# Side-chain changes in an antibody Fv against HigA

The target is a HigA-family addiction module antidote protein from Pseudomonadota.

Target sequence: MSGSRTTTEDDGLLDNVHPGAILREDFLIGSDVPLEEVATGAGIARERLEALLACSAPVDANTDLRLARYFGISEGFFLGLQIDFDLEEERRAHGDELARIARRAA

Starting Fv, numbered sequentially along each chain: VH: QVQLQESGPGLVKPSQTLSLTCSFSGFSISNDGVRAGWIRQPSGKGLEWLAYINDDDIKYYNPSLKSRLTISKDTSKNQVSLKITSVTAADTAVYFCARDYDFVTDYWGQGTLVTVSS VL: DIQMTQSTSSLSASVGDRVTITCRASQRGKFLVAWYQQKPGKAVKLLIYYVSKLQSGVPSRFSGSGSGTDYTLTISSLQQEDFATYFCQQSSINTSTFGQGTKLEIK

Structure prediction before any mutation:
Amino acid sequence: MSGSRTTTEDDGLLDNVHPGAILREDFLIGSDVPLEEVATGAGIARERLEALLACSAPVDANTDLRLARYFGISEGFFLGLQIDFDLEEERRAHGDELARIARRAA
Amino acid sequence: QVQLQESGPGLVKPSQTLSLTCSFSGFSISNDGVRAGWIRQPSGKGLEWLAYINDDDIKYYNPSLKSRLTISKDTSKNQVSLKITSVTAADTAVYFCARDYDFVTDYWGQGTLVTVSS
Amino acid sequence: DIQMTQSTSSLSASVGDRVTITCRASQRGKFLVAWYQQKPGKAVKLLIYYVSKLQSGVPSRFSGSGSGTDYTLTISSLQQEDFATYFCQQSSINTSTFGQGTKLEIK
Repeated sequence: MSGSRTTTEDDGLLDNVHPGAILREDFLIGSDVPLEEVATGAGIARERLEALLACSAPVDANTDLRLARYFGISEGFFLGLQIDFDLEEERRAHGDELARIARRAA
Repeated sequence: QVQLQESGPGLVKPSQTLSLTCSFSGFSISNDGVRAGWIRQPSGKGLEWLAYINDDDIKYYNPSLKSRLTISKDTSKNQVSLKITSVTAADTAVYFCARDYDFVTDYWGQGTLVTVSS
Repeated sequence: DIQMTQSTSSLSASVGDRVTITCRASQRGKFLVAWYQQKPGKAVKLLIYYVSKLQSGVPSRFSGSGSGTDYTLTISSLQQEDFATYFCQQSSINTSTFGQGTKLEIK
């Protein structure tokens, strides 16, 4: 398992990184932009934006494209974060099972 | 091949304005998701980000220096420029132009030394 | 704004050693962290981005990890060409902040 995660000696596994946490912490924290302004500007329903920031809903393609346009970043940036999140969730839930899958003989 | 080339004055007197230009080749500074800008390094010290400008002409400045910085671009020449007003000896540094792509500074220029001295 | 601190300014090591360089954020968070290599006379080189992703063309002996406040760059078996200065960087939409750098020297 290659990891984007680290454990500390006393804390166990660190929480997985949801795209909503990146949106909150790397796009919005320290910003004076009100949440309503982001929702209106990106054309994302307020409830949808709140669910993303709460890390309770996934990023879909529509949301990715709207955020990319609003913030001036690459299309697929947030979807890539979602992929990384989903893969790490699966590794945590099924790592032993996945490790037992034998490589196909060539 | 991506190349970044800084051009600067070498020597600037205190209280004057420092002007820098970066020429980019191998990509357009108007490409979606690209930010171009400047990072500096005083002798024997760490790196300090100064400013970026993106494809839509949105400008981002280091808050501690914002009042003295102006970044601009000339899309037809594929160039980005930085001005720093009211320079002091503390502005003596190697100045790098840089490309940022989705929060990753993947290409850097070789740097140009600017010395602020009377 | 987030400060990134590399408390070790210089580190001595030998070829073949496992080396770890640490960068600490001023507050807990999920930050987009990158690592760079700087050698005299050469352009600064990106090694690791988004905490743990290896840049194309960078040897697999380089790896990154971290979350919260602590982020690390690891070189699993140090090579002669790895003696350089290493910087971490935290980036957000509005700002970018570098650590002070850690110079890796021959022991």

All structures and binding outcomes here are computational estimates, and none has been measured.

## L:L32V + L:S52F

In the light chain (L:), L:L32 of CDR-L1 rests against target I22 and D26, while L:S52 of CDR-L2 has no consistent contact. Predicted affinity is lower with both mutated, so the starting Fv remains the template. No reliable binding mode emerges. Valine may be too short to fill the leucine's place, but the mutations are not tested separately.

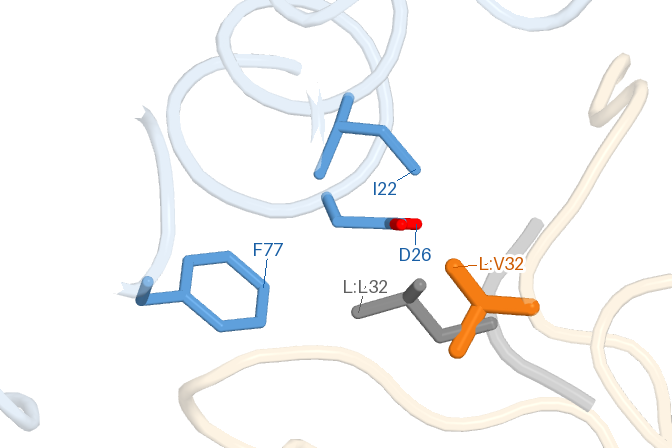
L:L32V beside target I22, D26 and F77, with the old side chain gray, the new one orange and target residues blue. Only one of the repeated predictions is pictured each time, with dashes for its possible hydrogen bonds; the text follows the consensus of the predictions, so the two can differ.

## L:Y50P

The CDR-L2 tyrosine lies against target F77. With proline there, the candidate performs about the same in silico and is not kept. Proline only grazes target L81, and L:I93 loses its packing with target F27 and F71. A new backbone hydrogen bond from L:L32 to target D26 may offset these losses.

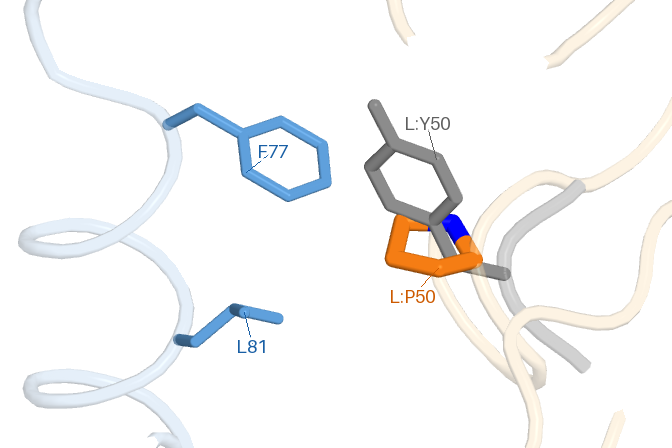
L:Y50P with target F77 and L81.

## H:D32L + L:I93L

In the heavy chain (H:), H:D32 of CDR-H1 just reaches target I73. L:I93 of CDR-L3 contacts target F27 and F71 and shares a backbone-to-backbone hydrogen bond with target D26.

This candidate outperforms the template in silico and replaces it. L:L93 keeps the same contacts, while H:L32 settles against target G72 and I73. Leucine plausibly suits that nonpolar stretch of loop better than aspartate, though either mutation could be responsible.

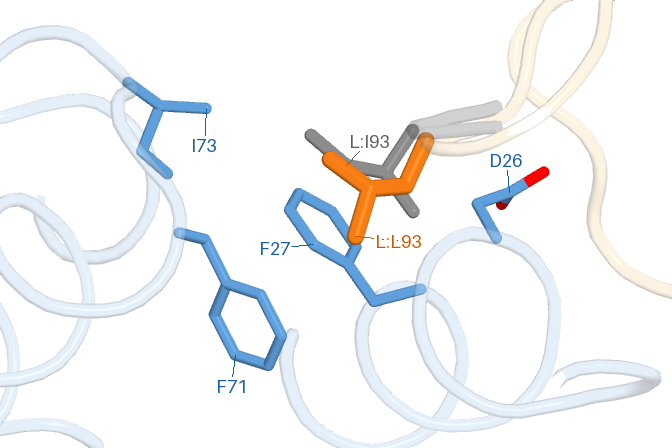
L:I93L with target D26, F27, F71 and I73.

## H:D55N + H:D102N

H:D55 of CDR-H2 brushes target G72. H:D102 of CDR-H3 hydrogen-bonds to the backbone and side chain of target S74 and sits against S74 and F77. The double amide is inferior by the score and is dropped. H:N55 still brushes G72, and H:N102 keeps the hydrogen bonds but loses the S74 packing. A neutral amide may accept those bonds less strongly, although H:D55N could also contribute.

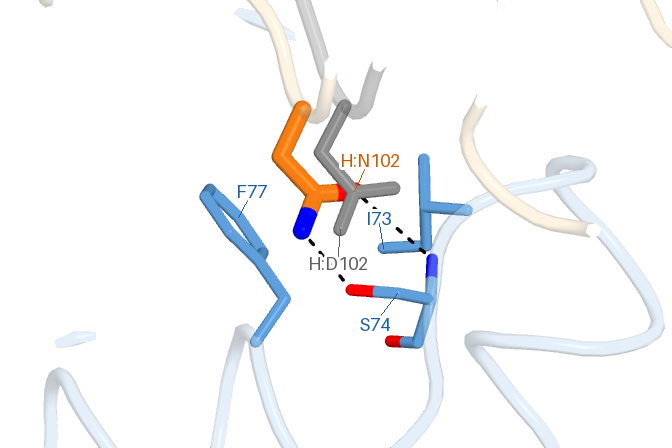
H:D102N with target I73, S74 and F77.

## H:D102S

The aspartate that engages target S74 and F77 now changes alone. Predicted affinity is far lower, and the complex cannot be modelled with confidence. Serine is shorter and uncharged, so it probably cannot reproduce the carboxylate's hold on S74.

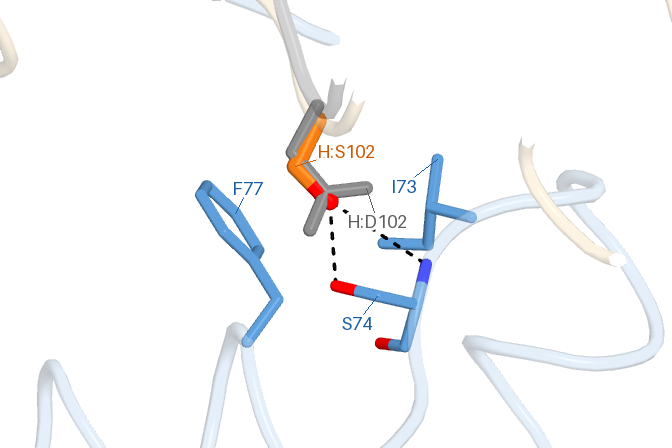
H:D102S with target I73, S74 and F77.

## L:V33L

L:V33 of CDR-L1 makes no lasting target contact. Leucine is superior by the score and joins the template.

It makes no lasting contact either, but other residues change partners. L:F31 gains packing with target I22 and L81, and L:Q90 recovers a hydrogen bond to target D26 seen in the starting Fv. Meanwhile, L:K30 loses target V17 and L:L32 loses target I22. The effect looks indirect, perhaps through repositioning of CDR-L1.

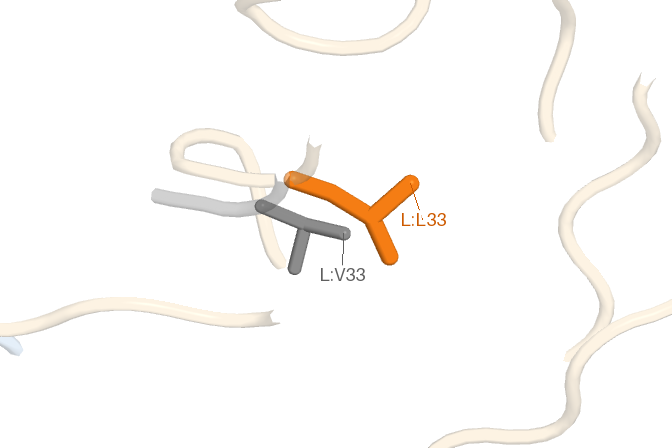
L:V33L, with no target residue close enough to draw.

## L:S92I

This CDR-L3 serine sits against target D26. The isoleucine candidate underperforms in silico. The Fv shifts, leaving L:I92 only glancing contact with D26. L:R28 picks up target L13, but L:F31 loses target I22, L:L93 loses target F71, and the L:Q90 hydrogen bond disappears. A branched nonpolar group probably fits poorly beside the aspartate.

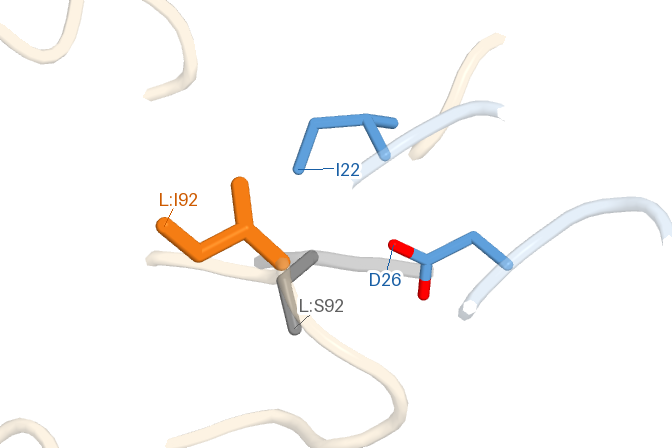
L:S92I near target I22 and D26, with the old binder overlaid on the new pose.

## H:D102S + L:V51M

Serine again replaces the aspartate bonded to target S74, this time alongside a mutation at L:V51, a CDR-L2 residue without a stable target contact. Predicted affinity is lower, and neither mutation is kept.

H:S102 bonds to the S74 side chain but not its backbone. H:L32 trades target G72 and I73 for E75, and L:Q90 loses its bond to target D26. New packing of H:Y101 with target S74 and L:L32 with target F77 apparently does not compensate. The penalty is milder than for H:D102S alone, but the template has also changed, so methionine cannot be credited.

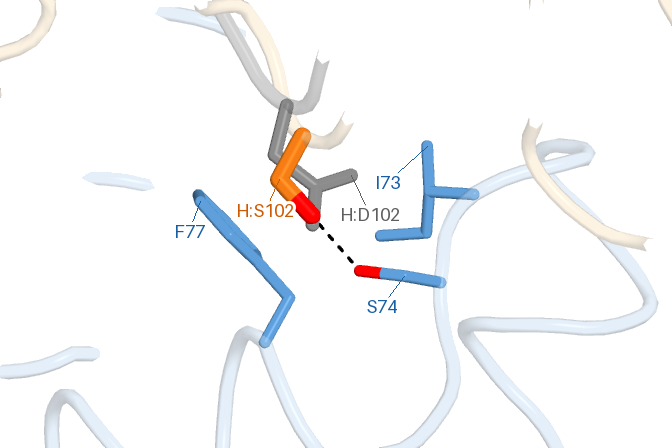
H:D102S beside target I73, S74 and F77.

## L:L32R

In the current template, L:L32 leans on target D26. Arginine underperforms by a wide margin in silico and gives no dependable pose. A salt bridge to D26 might look attractive, but nearby target I22 and F77 probably make the site too hydrophobic for a charged group.

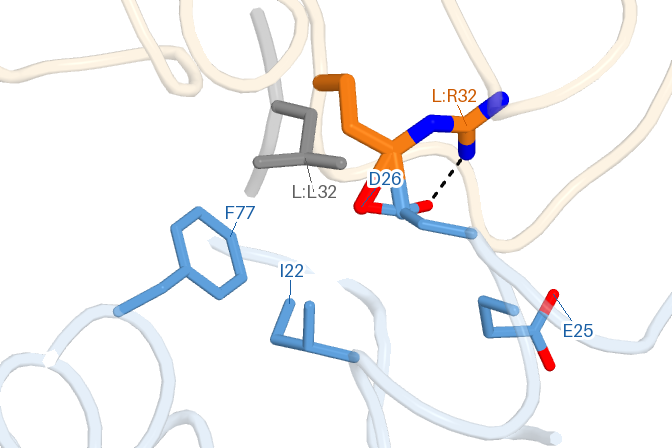
L:L32R with target I22, E25, D26 and F77.

## H:L32R

The same substitution now falls on the heavy-chain leucine that covers target G72 and I73. Predicted affinity is essentially unchanged, and leucine stays. Arginine keeps the I73 contact while approaching the like charge of target R69. Its aliphatic stem may stand in for leucine, with the tip exposed enough to limit repulsion.

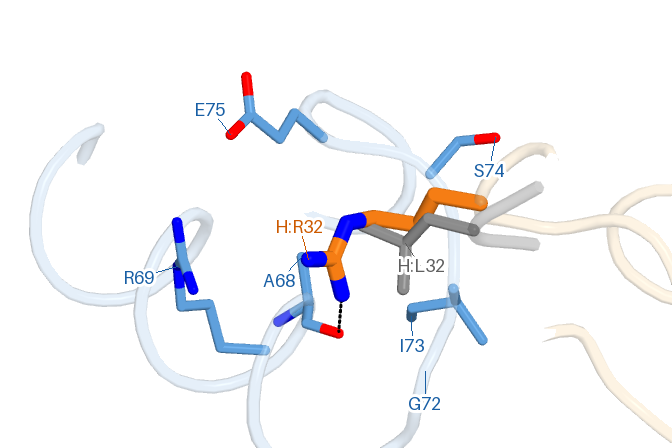
H:L32R with target A68, R69, G72, I73, S74 and E75.

## L:L32F

Phenylalanine replaces the light-chain leucine next to target D26. Predicted affinity is far higher, and this candidate becomes the template.

The ring nestles among target I22, D26, F27 and F77, all helical residues, and the pose shifts. H:L32 gains target A68, H:Y101 gains target S74, and L:F31 forms a backbone hydrogen bond to D26, while L:Q90 and L:L93 lose their bonds to that residue. Filling a largely hydrophobic, aromatic pocket likely outweighs those losses. That reading also fits the results with the smaller valine and the charged arginine.

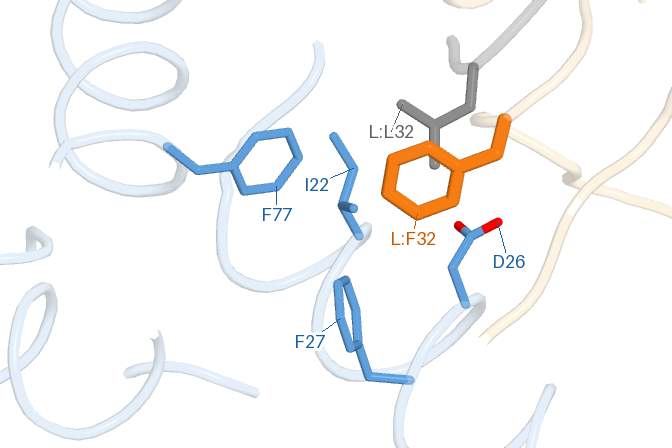
L:L32F with target I22, D26, F27 and F77.

## L:N94S

L:N94 of CDR-L3 skims target S31. Serine is level with the template by the score and is not adopted. It has no persistent contact, which suggests that this peripheral touch contributes little.

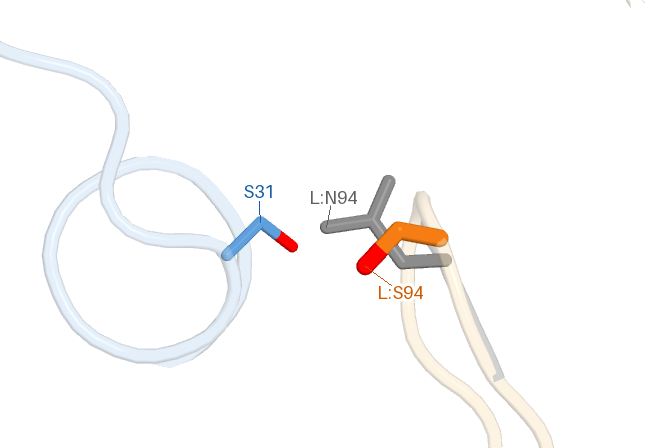
L:N94S with target S31.

## H:G33I

This CDR-H1 glycine lightly contacts target G72, I73 and S74. Isoleucine is inferior by the score. It packs against G72 and I73, but the pose moves: H:L32 loses target A68, H:Y101 loses S74, and H:D102 loses target F77. L:F32 does gain I73, and L:L93 regains its backbone bond to target D26. The added bulk seems to push the heavy chain out of a better arrangement.

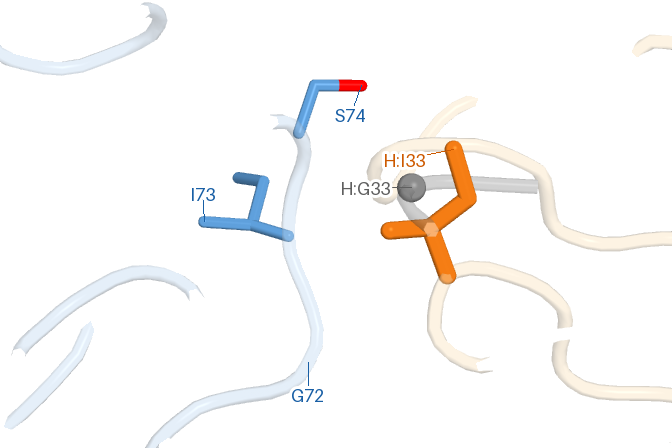
H:G33I with target G72, I73 and S74.

## H:D102Y

Tyrosine takes the place of the aspartate that bonds to target S74 and adjoins F77. The candidate underperforms heavily in silico, with no trustworthy model of the complex. The ring is probably too large for this spot and cannot mimic the carboxylate's hydrogen bonding.

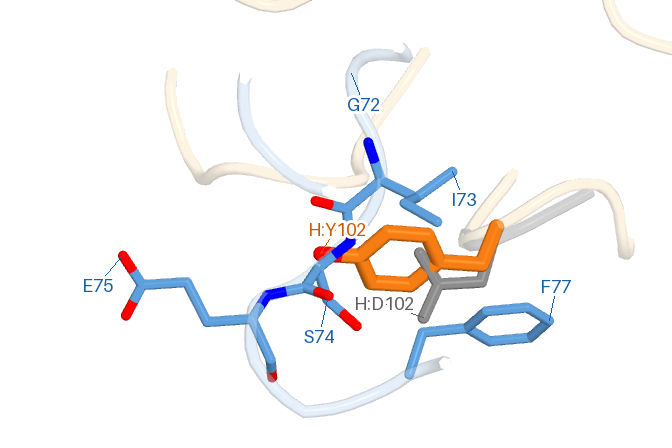
H:D102Y overlaid on the template's pose, with target G72, I73, S74, E75 and F77.

## H:L32G + H:D102R

H:L32 now contacts target A68 and G72, and H:D102 still holds target S74. Mutating both gives much lower predicted affinity and no convincing pose. Glycine removes a packing side chain, while arginine puts a long, positive donor where a compact acceptor was. The other H:D102 variants make arginine a likely contributor, but its share is unknown.

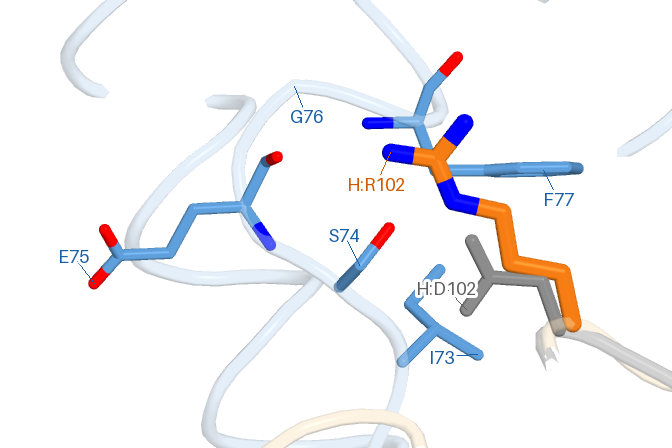
H:D102R overlaid on the template's pose, with target I73, S74, E75, G76 and F77.

## L:G29F

L:G29 of CDR-L1 lies at the fringe of target E25 and D26. Phenylalanine leaves predicted affinity about where it was, so the template stands. The ring only brushes D26. Neighboring L:K30 gains packing with target V17 and E25 and a backbone hydrogen bond to D26, and the contacts do not explain why this brings no benefit.

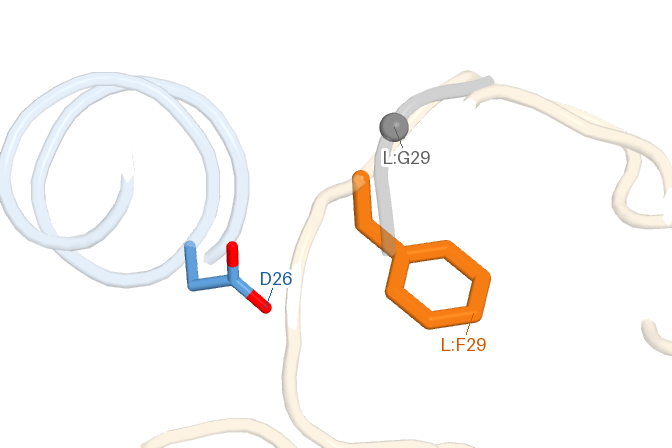
L:G29F with target D26.

## H:D32L + L:L32F + L:V33L + L:I93L

The best design overall carries these four mutations. It has a confidently modelled interface and far higher predicted affinity than the starting Fv.

Final sequence: VH: QVQLQESGPGLVKPSQTLSLTCSFSGFSISNLGVRAGWIRQPSGKGLEWLAYINDDDIKYYNPSLKSRLTISKDTSKNQVSLKITSVTAADTAVYFCARDYDFVTDYWGQGTLVTVSS VL: DIQMTQSTSSLSASVGDRVTITCRASQRGKFFLAWYQQKPGKAVKLLIYYVSKLQSGVPSRFSGSGSGTDYTLTISSLQQEDFATYFCQQSSLNTSTFGQGTKLEIK

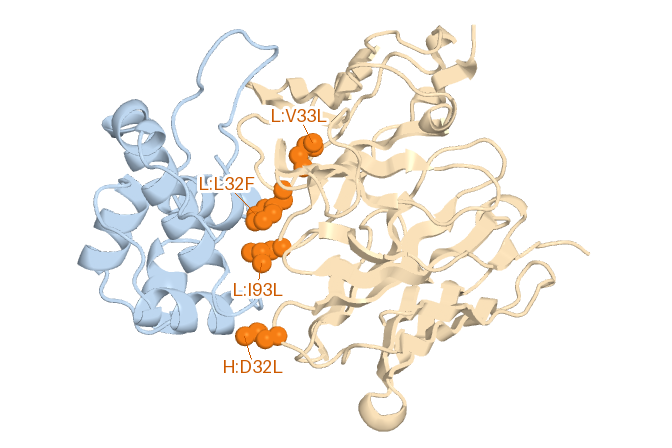
The whole final complex, with the target pale blue, the Fv pale orange and the side chains that differ from the start as orange spheres.

Against this target, the predictions favor an aromatic ring at L:32, set among target I22, D26, F27 and F77. They also favor aspartate at H:102, bonding to both the backbone and side chain of target S74.

Hydrophobic side chains surround these anchors: L:F31 on target I22, F77 and L81, H:F103 on target F27 and I73, and L:L93 on target S31 and F71. L:K53 adds a salt bridge to target D84, and leucine at L:33 seems to help indirectly. H:32, L:29, L:50 and L:94 each tolerate the single mutation tried there.

The predictions argue against replacing H:D102, putting a positive charge at L:32, or adding branched bulk at H:33 or L:92.